# Side-chain replacements in a nanobody designed against a FeoA-like protein

The target is a ferrous iron transporter FeoA-like domain-containing protein from Bacillaceae.

Target sequence: MKLNLAQCRVGEKVRVKSLHMNENKQRRLMDMGLLPGTVLEVSRIAPFGDPMAIKVRGFQMSFRKKEAEEILVEFVK

Starting nanobody, numbered sequentially rather than by an antibody scheme: QVQLVETGGGLVQAGGSLRLSCAASGRTSSIDSMAWFRQAPGTEREFVALIFRDGITDYADSVKGRFVISRDNDKNMAYLQMNSLKSEDTAIYYCGALRTDSVGFYTRQRGYDYWGQGTQVTVSS

Predicted structure:
Amino acid sequence: MKLNLAQCRVGEKVRVKSLHMNENKQRRLMDMGLLPGTVLEVSRIAPFGDPMAIKVRGFQMSFRKKEAEEILVEFVK
Amino acid sequence: QVQLVETGGGLVQAGGSLRLSCAASGRTSSIDSMAWFRQAPGTEREFVALIFRDGITDYADSVKGRFVISRDNDKNMAYLQMNSLKSEDTAIYYCGALRTDSVGFYTRQRGYDYWGQGTQVTVSS
Repeated sequence: MKLNLAQCRVGEKVRVKSLHMNENKQRRLMDMGLLPGTVLEVSRIAPFGDPMAIKVRGFQMSFRKKEAEEILVEFVK
Repeated sequence: QVQLVETGGGLVQAGGSLRLSCAASGRTSSIDSMAWFRQAPGTEREFVALIFRDGITDYADSVKGRFVISRDNDKNMAYLQMNSLKSEDTAIYYCGALRTDSVGFYTRQRGYDYWGQGTQVTVSS
């Protein structure tokens, strides 16, 4: 099952499974606390789906749609 | 490698408008997104607005509808049009930039590759 972050809706909580962007972007995201296993909540999606924002541990990150497609996730029970 | 210089700050009365500029020089072809942050004394640096090279934008809720970010890729400039200014907008405004291989996310803290030295905006009542 391959669910990515760009497929999520506002208010959904998901867990990061894996990051598939280039190594520099992965390292920067991990340094900010977005790791495999991290739970995040989609907080905002701009018109046309790009960019979108997530909330994690009290801070917000925005993503371009293509980069969000590179973050595999799973729904949190 | 990239230098950012903010201009356009100053004193303005509440309800007024002000336009900030950020000029990028150096290896500007490596820049994808440009952003504005602000910091008032005794507070953390706060995200204001971001614009990607293709013109897609994002805004903090506190400025949405009042501030407009734009850019001129040919001149390597970013602009922040600030309307309906409030005393709460008083701060030093900083321009930040992300490289093309760093693009796609921001926080209200660090993670930007380049920063300017800031320009003071003071809104009087």

All structures and binding outcomes described here are computational predictions, and none has been measured.

## CDR3 beside the target's K25

Judged against the starting design, which serves as the first baseline, V103D is predicted to be detrimental. In CDR3, V103 rests against the target's helical residues K25 and E67. The variant cannot be placed reliably on the target, so its contacts are unknown. Aspartate could in principle pair with the lysine, but losing a nonpolar surface and bringing a negative charge toward E67 probably costs more.

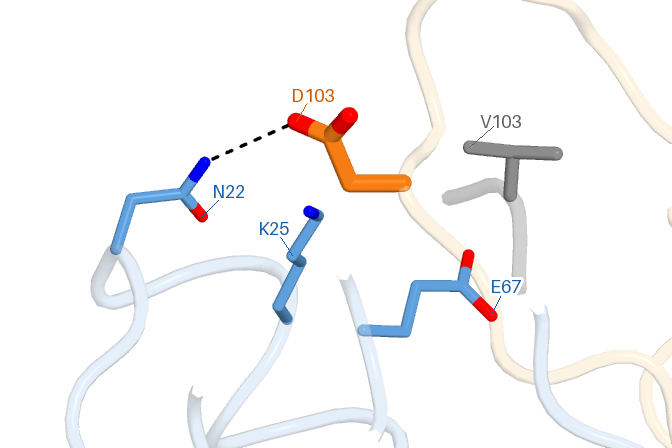
V103D near the target's N22, K25 and E67, with the old side chain in gray, the new one in orange and target residues in blue. These views use one predicted model apiece and draw its polar contacts as dashes; the description keeps to bonds found in a majority of the models.

With D101L included, the binder is expected to track the baseline closely. This CDR3 aspartate only grazes the target's N24 and K25, and leucine makes similarly faint contact with R28. Binder R108 gains a hydrogen bond to the backbone of target Q60, with no evident benefit. Position 101 seems too peripheral for this change to matter, and the aspartate stays.

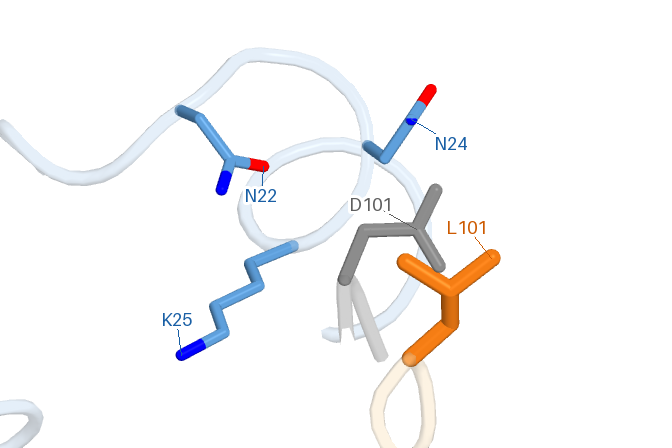
D101L beside the target's N22, N24 and K25.

## CDR2 and CDR3 around P51, S62 and R64

When D54N+Y106F is modeled, the complex is destabilized. In the baseline, D54 of CDR2 forms a salt bridge with R64 in a target loop, while Y106 of CDR3 lies against the target's strand residue S62. The variant removes the charge from one and the hydroxyl from the other, and no dependable binding geometry emerges. Either loss could be responsible.

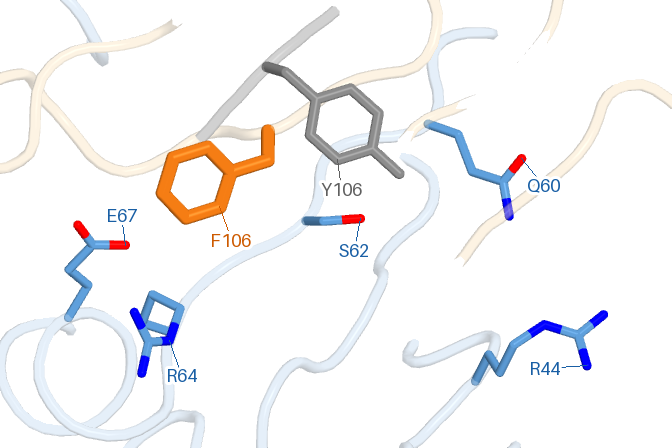
Y106F with the target's R44, Q60, S62, R64 and E67.

As a variant of the baseline, F52V+Y106F is predicted to be a weaker binder. The ring of F52 in CDR2 leans on the target's P51 and R64, a surface that the much smaller valine would struggle to cover. The variant's position on the target is uncertain. Y106F appears in both this pair and the previous one, but never alone, so its own effect is unresolved.

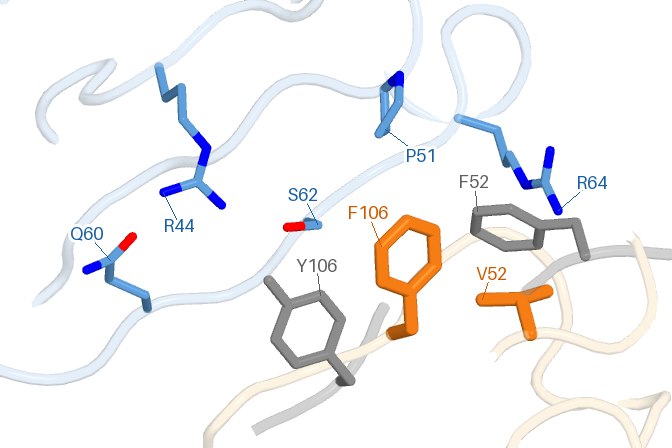
F52V+Y106F near the target's P51, Q60, S62 and R64.

The I56Y+S102W variant is computed to bind less strongly than the baseline. I56 in CDR2 also touches the target's P51 and R64, whereas S102 in CDR3 just reaches K25 and R28. Both replacements introduce large aromatic rings, and the model finds no convincing fit. Crowding at either site is plausible, and the starting design remains the baseline.

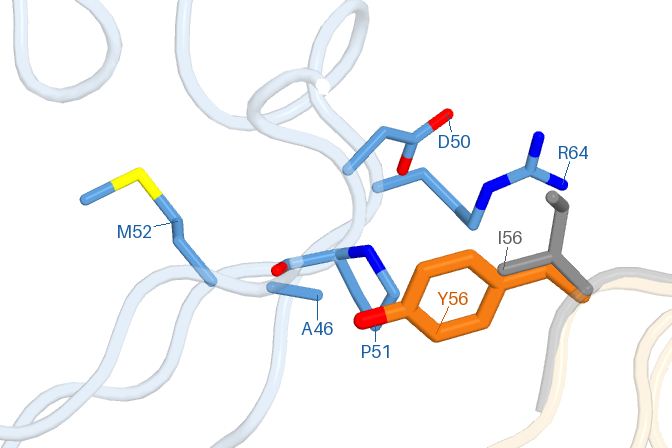
I56Y, laid onto the earlier design's pose, near the target's D50, P51 and R64.

## CDR3 along the target's helix and strands

The predicted effect of V103I is beneficial. Valine contacts the target's K25 and E67, while isoleucine, one carbon larger, also reaches R28, L29 and F63, and its backbone hydrogen-bonds to R28. Nearby, binder F105 gains contact with target F59 and Q60. The site appears to be a pocket formed by leucine, phenylalanine and the aliphatic stems of charged residues, which isoleucine fills more completely. V103I enters the baseline.

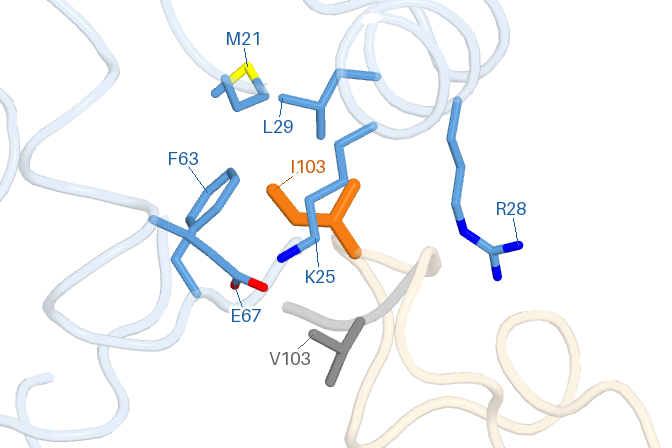
V103I among the target's K25, R28, L29, F63 and E67.

Carrying D54E+I103V, the binder is expected to underperform the new baseline. Glutamate at 54 keeps the salt bridge to target R64, but the longer side chain brings its charge near the target's similarly charged D50. Valine at 103 keeps the backbone hydrogen bond to R28 while losing packing against R28 and F63. Binder F105 also withdraws from target F59 and Q60. Undoing V103I may explain the decline, with repulsion from D50 possibly adding to it.

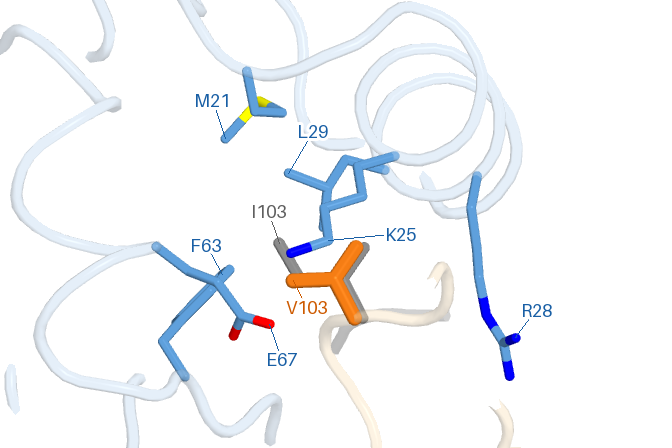
I103V with the target's K25, R28, L29, F63 and E67.

Modeling S102D+T107F yields a stabilized complex. Serine 102 touches and hydrogen-bonds to the target's R28, and aspartate turns this into a salt bridge. Further along CDR3, threonine 107 only brushes target Q60 and S62, whereas phenylalanine settles against P51 and S62. Binder F52 and D58 gain contact with target P51, and I56 with D50, although F105 loses F59, Q60 and M61. Charge pairing and added nonpolar surface could both contribute, and the two replacements are carried forward together.

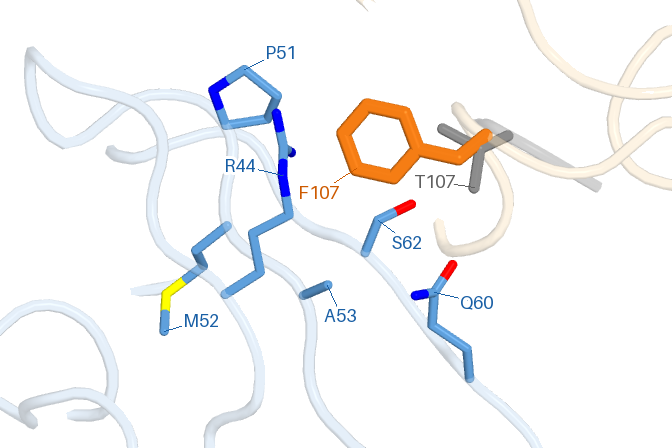
T107F beside the target's P51, A53, Q60 and S62.

## The aromatic positions 52 and 105

F52Y is predicted to be a far weaker binder than the baseline. Phenylalanine lies against the target's P51 and R64, and with tyrosine in its place there is no trustworthy arrangement of the complex. The only addition is a hydroxyl, which suggests that the ring's tip has no spare room or no suitable hydrogen-bonding partner.

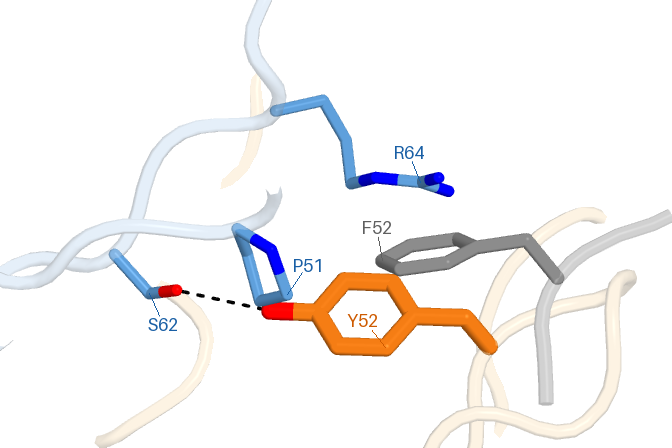
F52Y next to the target's P51, S62 and R64.

In the model, the F105L variant binds more strongly than the baseline. Phenylalanine at this CDR3 position contacts the target's helical M32, and leucine keeps that contact while adding strand residue F59. Binder F107 also gains target A53 and Q60, and the backbone of binder D101 hydrogen-bonds to R28. A smaller, still hydrophobic side chain may let the loop seat more closely. F105L joins the baseline.

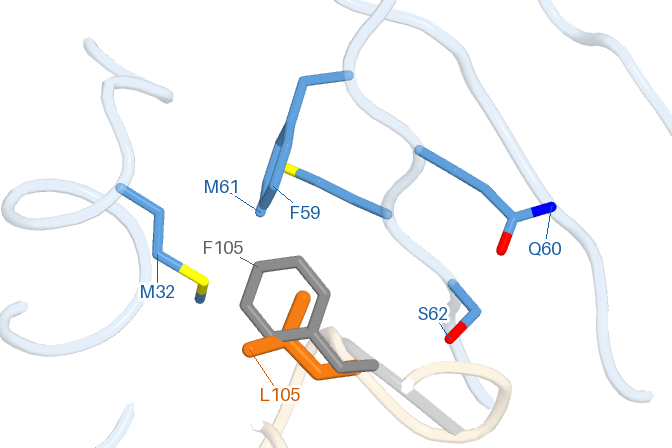
F105L with the target's M32, F59, Q60 and M61.

## The periphery of the interface

T100P proves inconsequential for predicted binding. Threonine and proline alike make only glancing contact with the target's K25. The neighboring binder residue D101 gains contact and a hydrogen bond with target N24, without changing the outcome. CDR3 apparently tolerates proline's backbone restriction here, but T100 is retained.

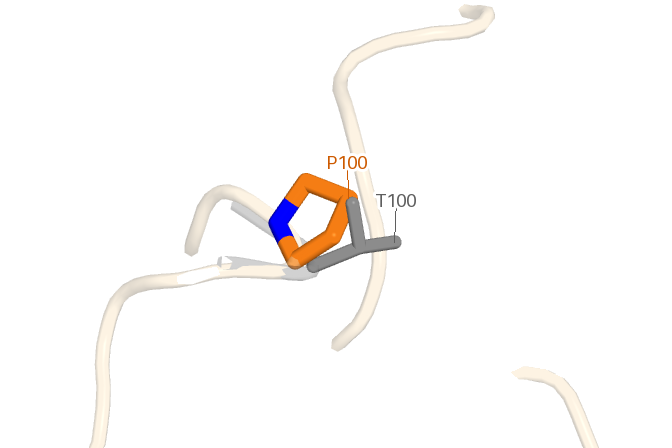
T100P, with no target residue close enough to be drawn.

With S33T in place, the binder is expected to outbind the baseline. Neither serine nor threonine at this CDR1 position holds a consistent contact with the target, and elsewhere binder F107 loses its contact with target A53. The contacts therefore do not explain the gain, although the extra methyl group might support the binding loops from within. S33T is carried forward.

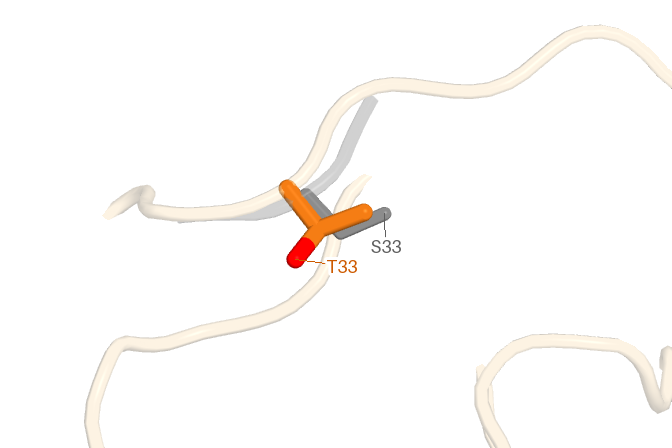
S33T, with no target residue within drawing range.

When D102Y is modeled, the complex becomes less stable. Aspartate forms a salt bridge with the target's R28, whereas tyrosine merely skims K25, R28 and E67. An unfavorable approach between binder R99 and target R28 disappears, but this does not compensate. The result suggests that a charge partner for R28 is worth more here than aromatic bulk, and D102 stays.

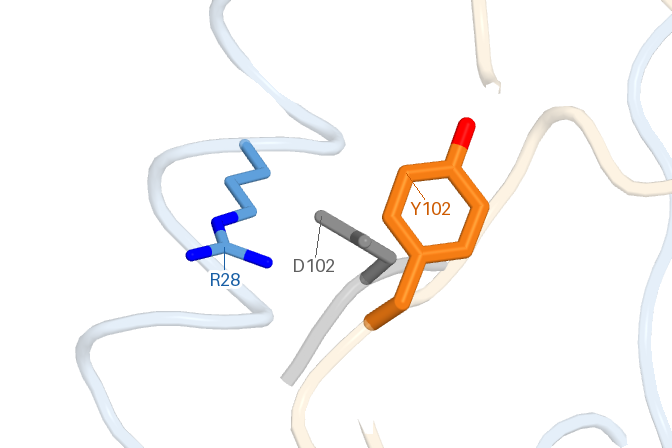
D102Y next to the target's R28.

## CDR2 against the P51 and R64 loops

Relative to the baseline, F52D is computed to be a much weaker binder. It exchanges the ring that covers the target's P51 and R64 for a short carboxylate, and the binder can no longer be positioned with confidence. An acid might seem a good match for R64, but binder D54 already supplies one, and aspartate offers little surface for the proline.

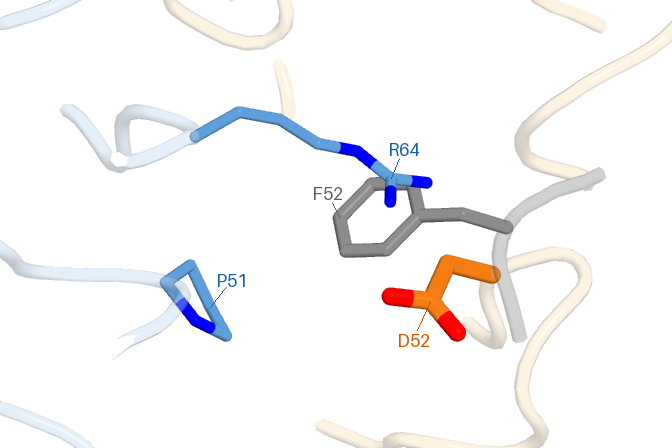
F52D near the target's P51 and R64.

The F52M+D54S variant is predicted to bind far less strongly than the baseline. Methionine is hydrophobic but lacks the flat, rigid face that phenylalanine presents to target P51 and R64. Serine cannot reproduce the salt bridge from D54 to R64. The model settles on no reliable complex, and the two effects cannot be separated.

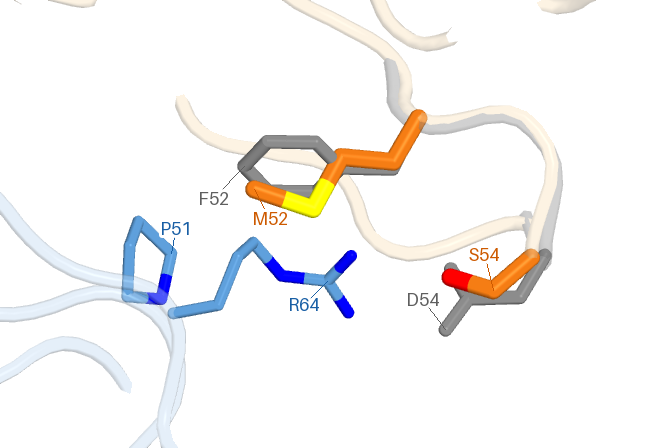
F52M+D54S, laid onto the earlier design's pose, with the target's P51 and R64.

For F52I+D54W, the computed verdict is strongly detrimental. A branched aliphatic side chain replaces the ring against target P51 and R64, and a bulky, neutral indole replaces the acid paired with R64. The binding geometry is again undetermined. Moving the aromatic group to position 54 apparently does not substitute for the original arrangement, so F52 and D54 both stay.

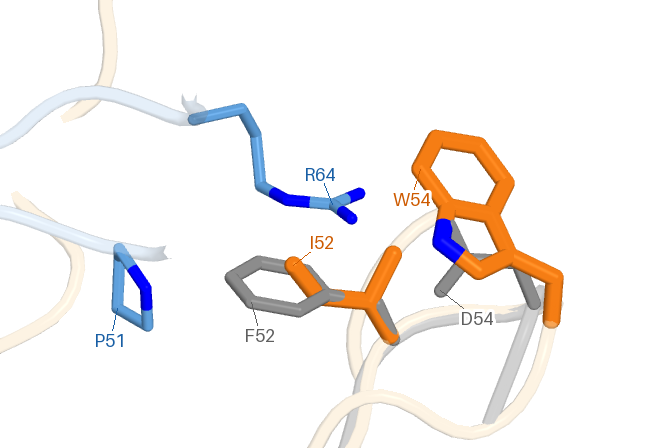
F52I+D54W, superimposed on the earlier design's pose, beside the target's P51 and R64.

## The core of the CDR3 contact

With I103Q included, the binder is expected to fall far short of the baseline. Isoleucine nestles among the target's K25, R28, L29, F63 and E67, while the glutamine variant has no credible placement. Together with V103D, this suggests that the pocket disfavors polar groups despite its charged rim, probably because L29 and F63 offer them no side-chain hydrogen bonds.

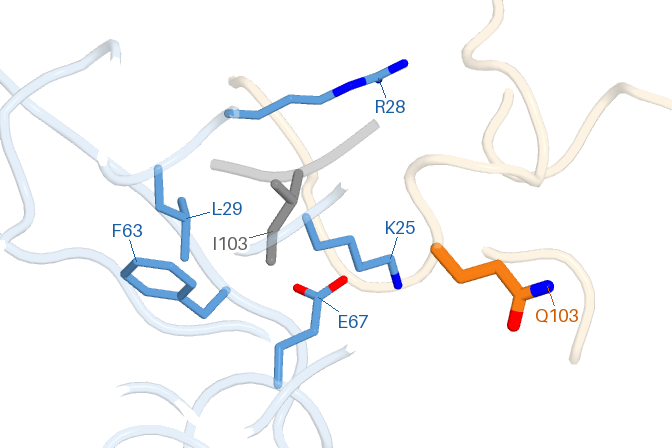
I103Q, laid onto the earlier design's pose, among the target's K25, R28, L29, F63 and E67.

When F107L is modeled, the complex is greatly destabilized. Phenylalanine spans the target's P51, Q60 and S62, but leucine loses all three and touches M61 instead. Binder I56 parts from target D50, and the backbone hydrogen bonds from binder D101 to R28 and from binder G104 to S62 are lost. The ring thus seems to hold the wider interface in register. The same exchange that helps at 105 is unfavorable here, and F107 stays.

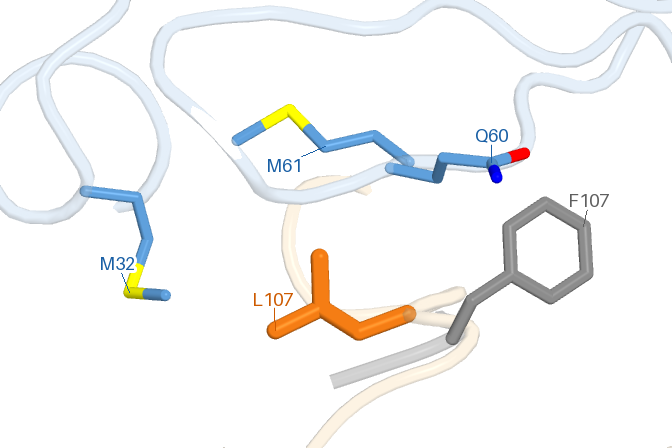
F107L, with the old binder laid onto the new pose, near the target's M32, Q60 and M61.

As a variant of the baseline, G104N is predicted to bind much more weakly. Glycine hydrogen-bonds through its backbone to the target's S62. Asparagine preserves this, adds hydrogen bonds to K25, E67 and the S62 backbone, and touches L29 and F63. However, binder D102 loses its salt bridge to R28 and approaches the negatively charged E67, while binder I103 loses contact with K25. Making room for a side chain probably displaces these neighbors at a cost that the new bonds do not repay. G104 is kept.

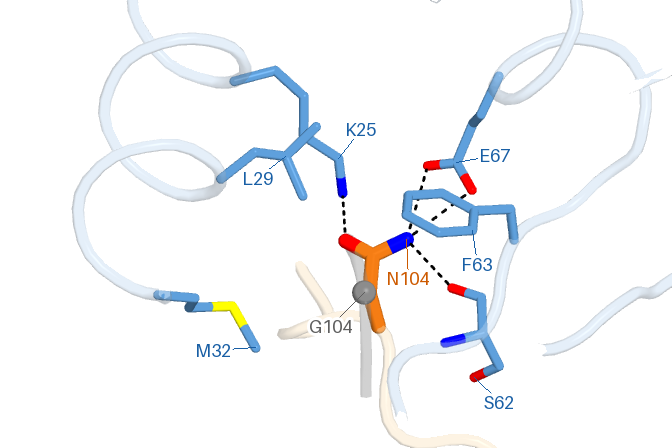
G104N among the target's K25, L29, S62, F63 and E67.

## The resulting interface

The best design carries S33T+S102D+V103I+F105L+T107F. It is predicted to bind far better than the starting nanobody, and its interface is modeled with confidence.

Final sequence: QVQLVETGGGLVQAGGSLRLSCAASGRTSSIDTMAWFRQAPGTEREFVALIFRDGITDYADSVKGRFVISRDNDKNMAYLQMNSLKSEDTAIYYCGALRTDDIGLYFRQRGYDYWGQGTQVTVSS

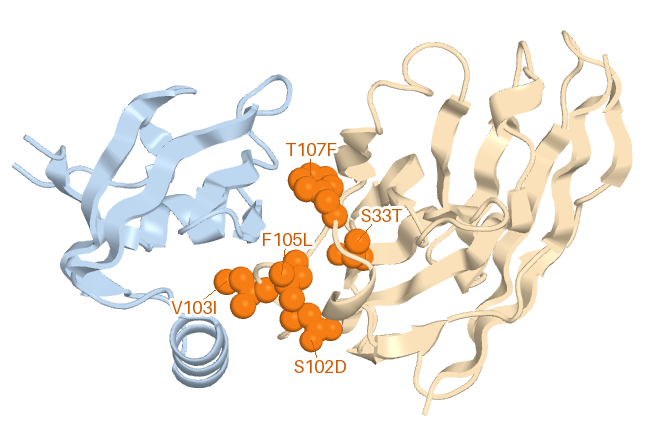
The whole final complex, with the target in pale blue, the binder in pale orange and the side chains that differ from the start as orange spheres.

In CDR3, the predictions favor closely fitted hydrophobic side chains: isoleucine at 103 for the pocket at target L29 and F63, leucine at 105 against M32 and F59, and phenylalanine at 107 across P51, Q60 and S62. Glycine suits 104, where the backbone pairs with target S62, and aspartate suits 102, opposite R28. Binder Y106 contacts target S62, F63, R64 and E67 and hydrogen-bonds to S62 and E67, although it is never varied alone.

In CDR2, the predictions favor phenylalanine at 52 against target P51 and R64, since every variant that replaces it fares worse. Binder D54 and D58 pair with target R64 and R44, and I56 rests against D50. Their individual importance is less certain, because 54 and 56 change only alongside other positions and 58 is untested. Away from the contact surface, threonine is preferred at 33 for reasons that remain unclear.

The changes to avoid, by these predictions, are polar side chains at 103, a hydroxyl on the ring at 52, loss of the ring at 52 or 107, tyrosine in place of the acid at 102, and asparagine at 104. On this target, added contacts appear to help only when they leave the neighboring salt bridges and hydrophobic anchors in place.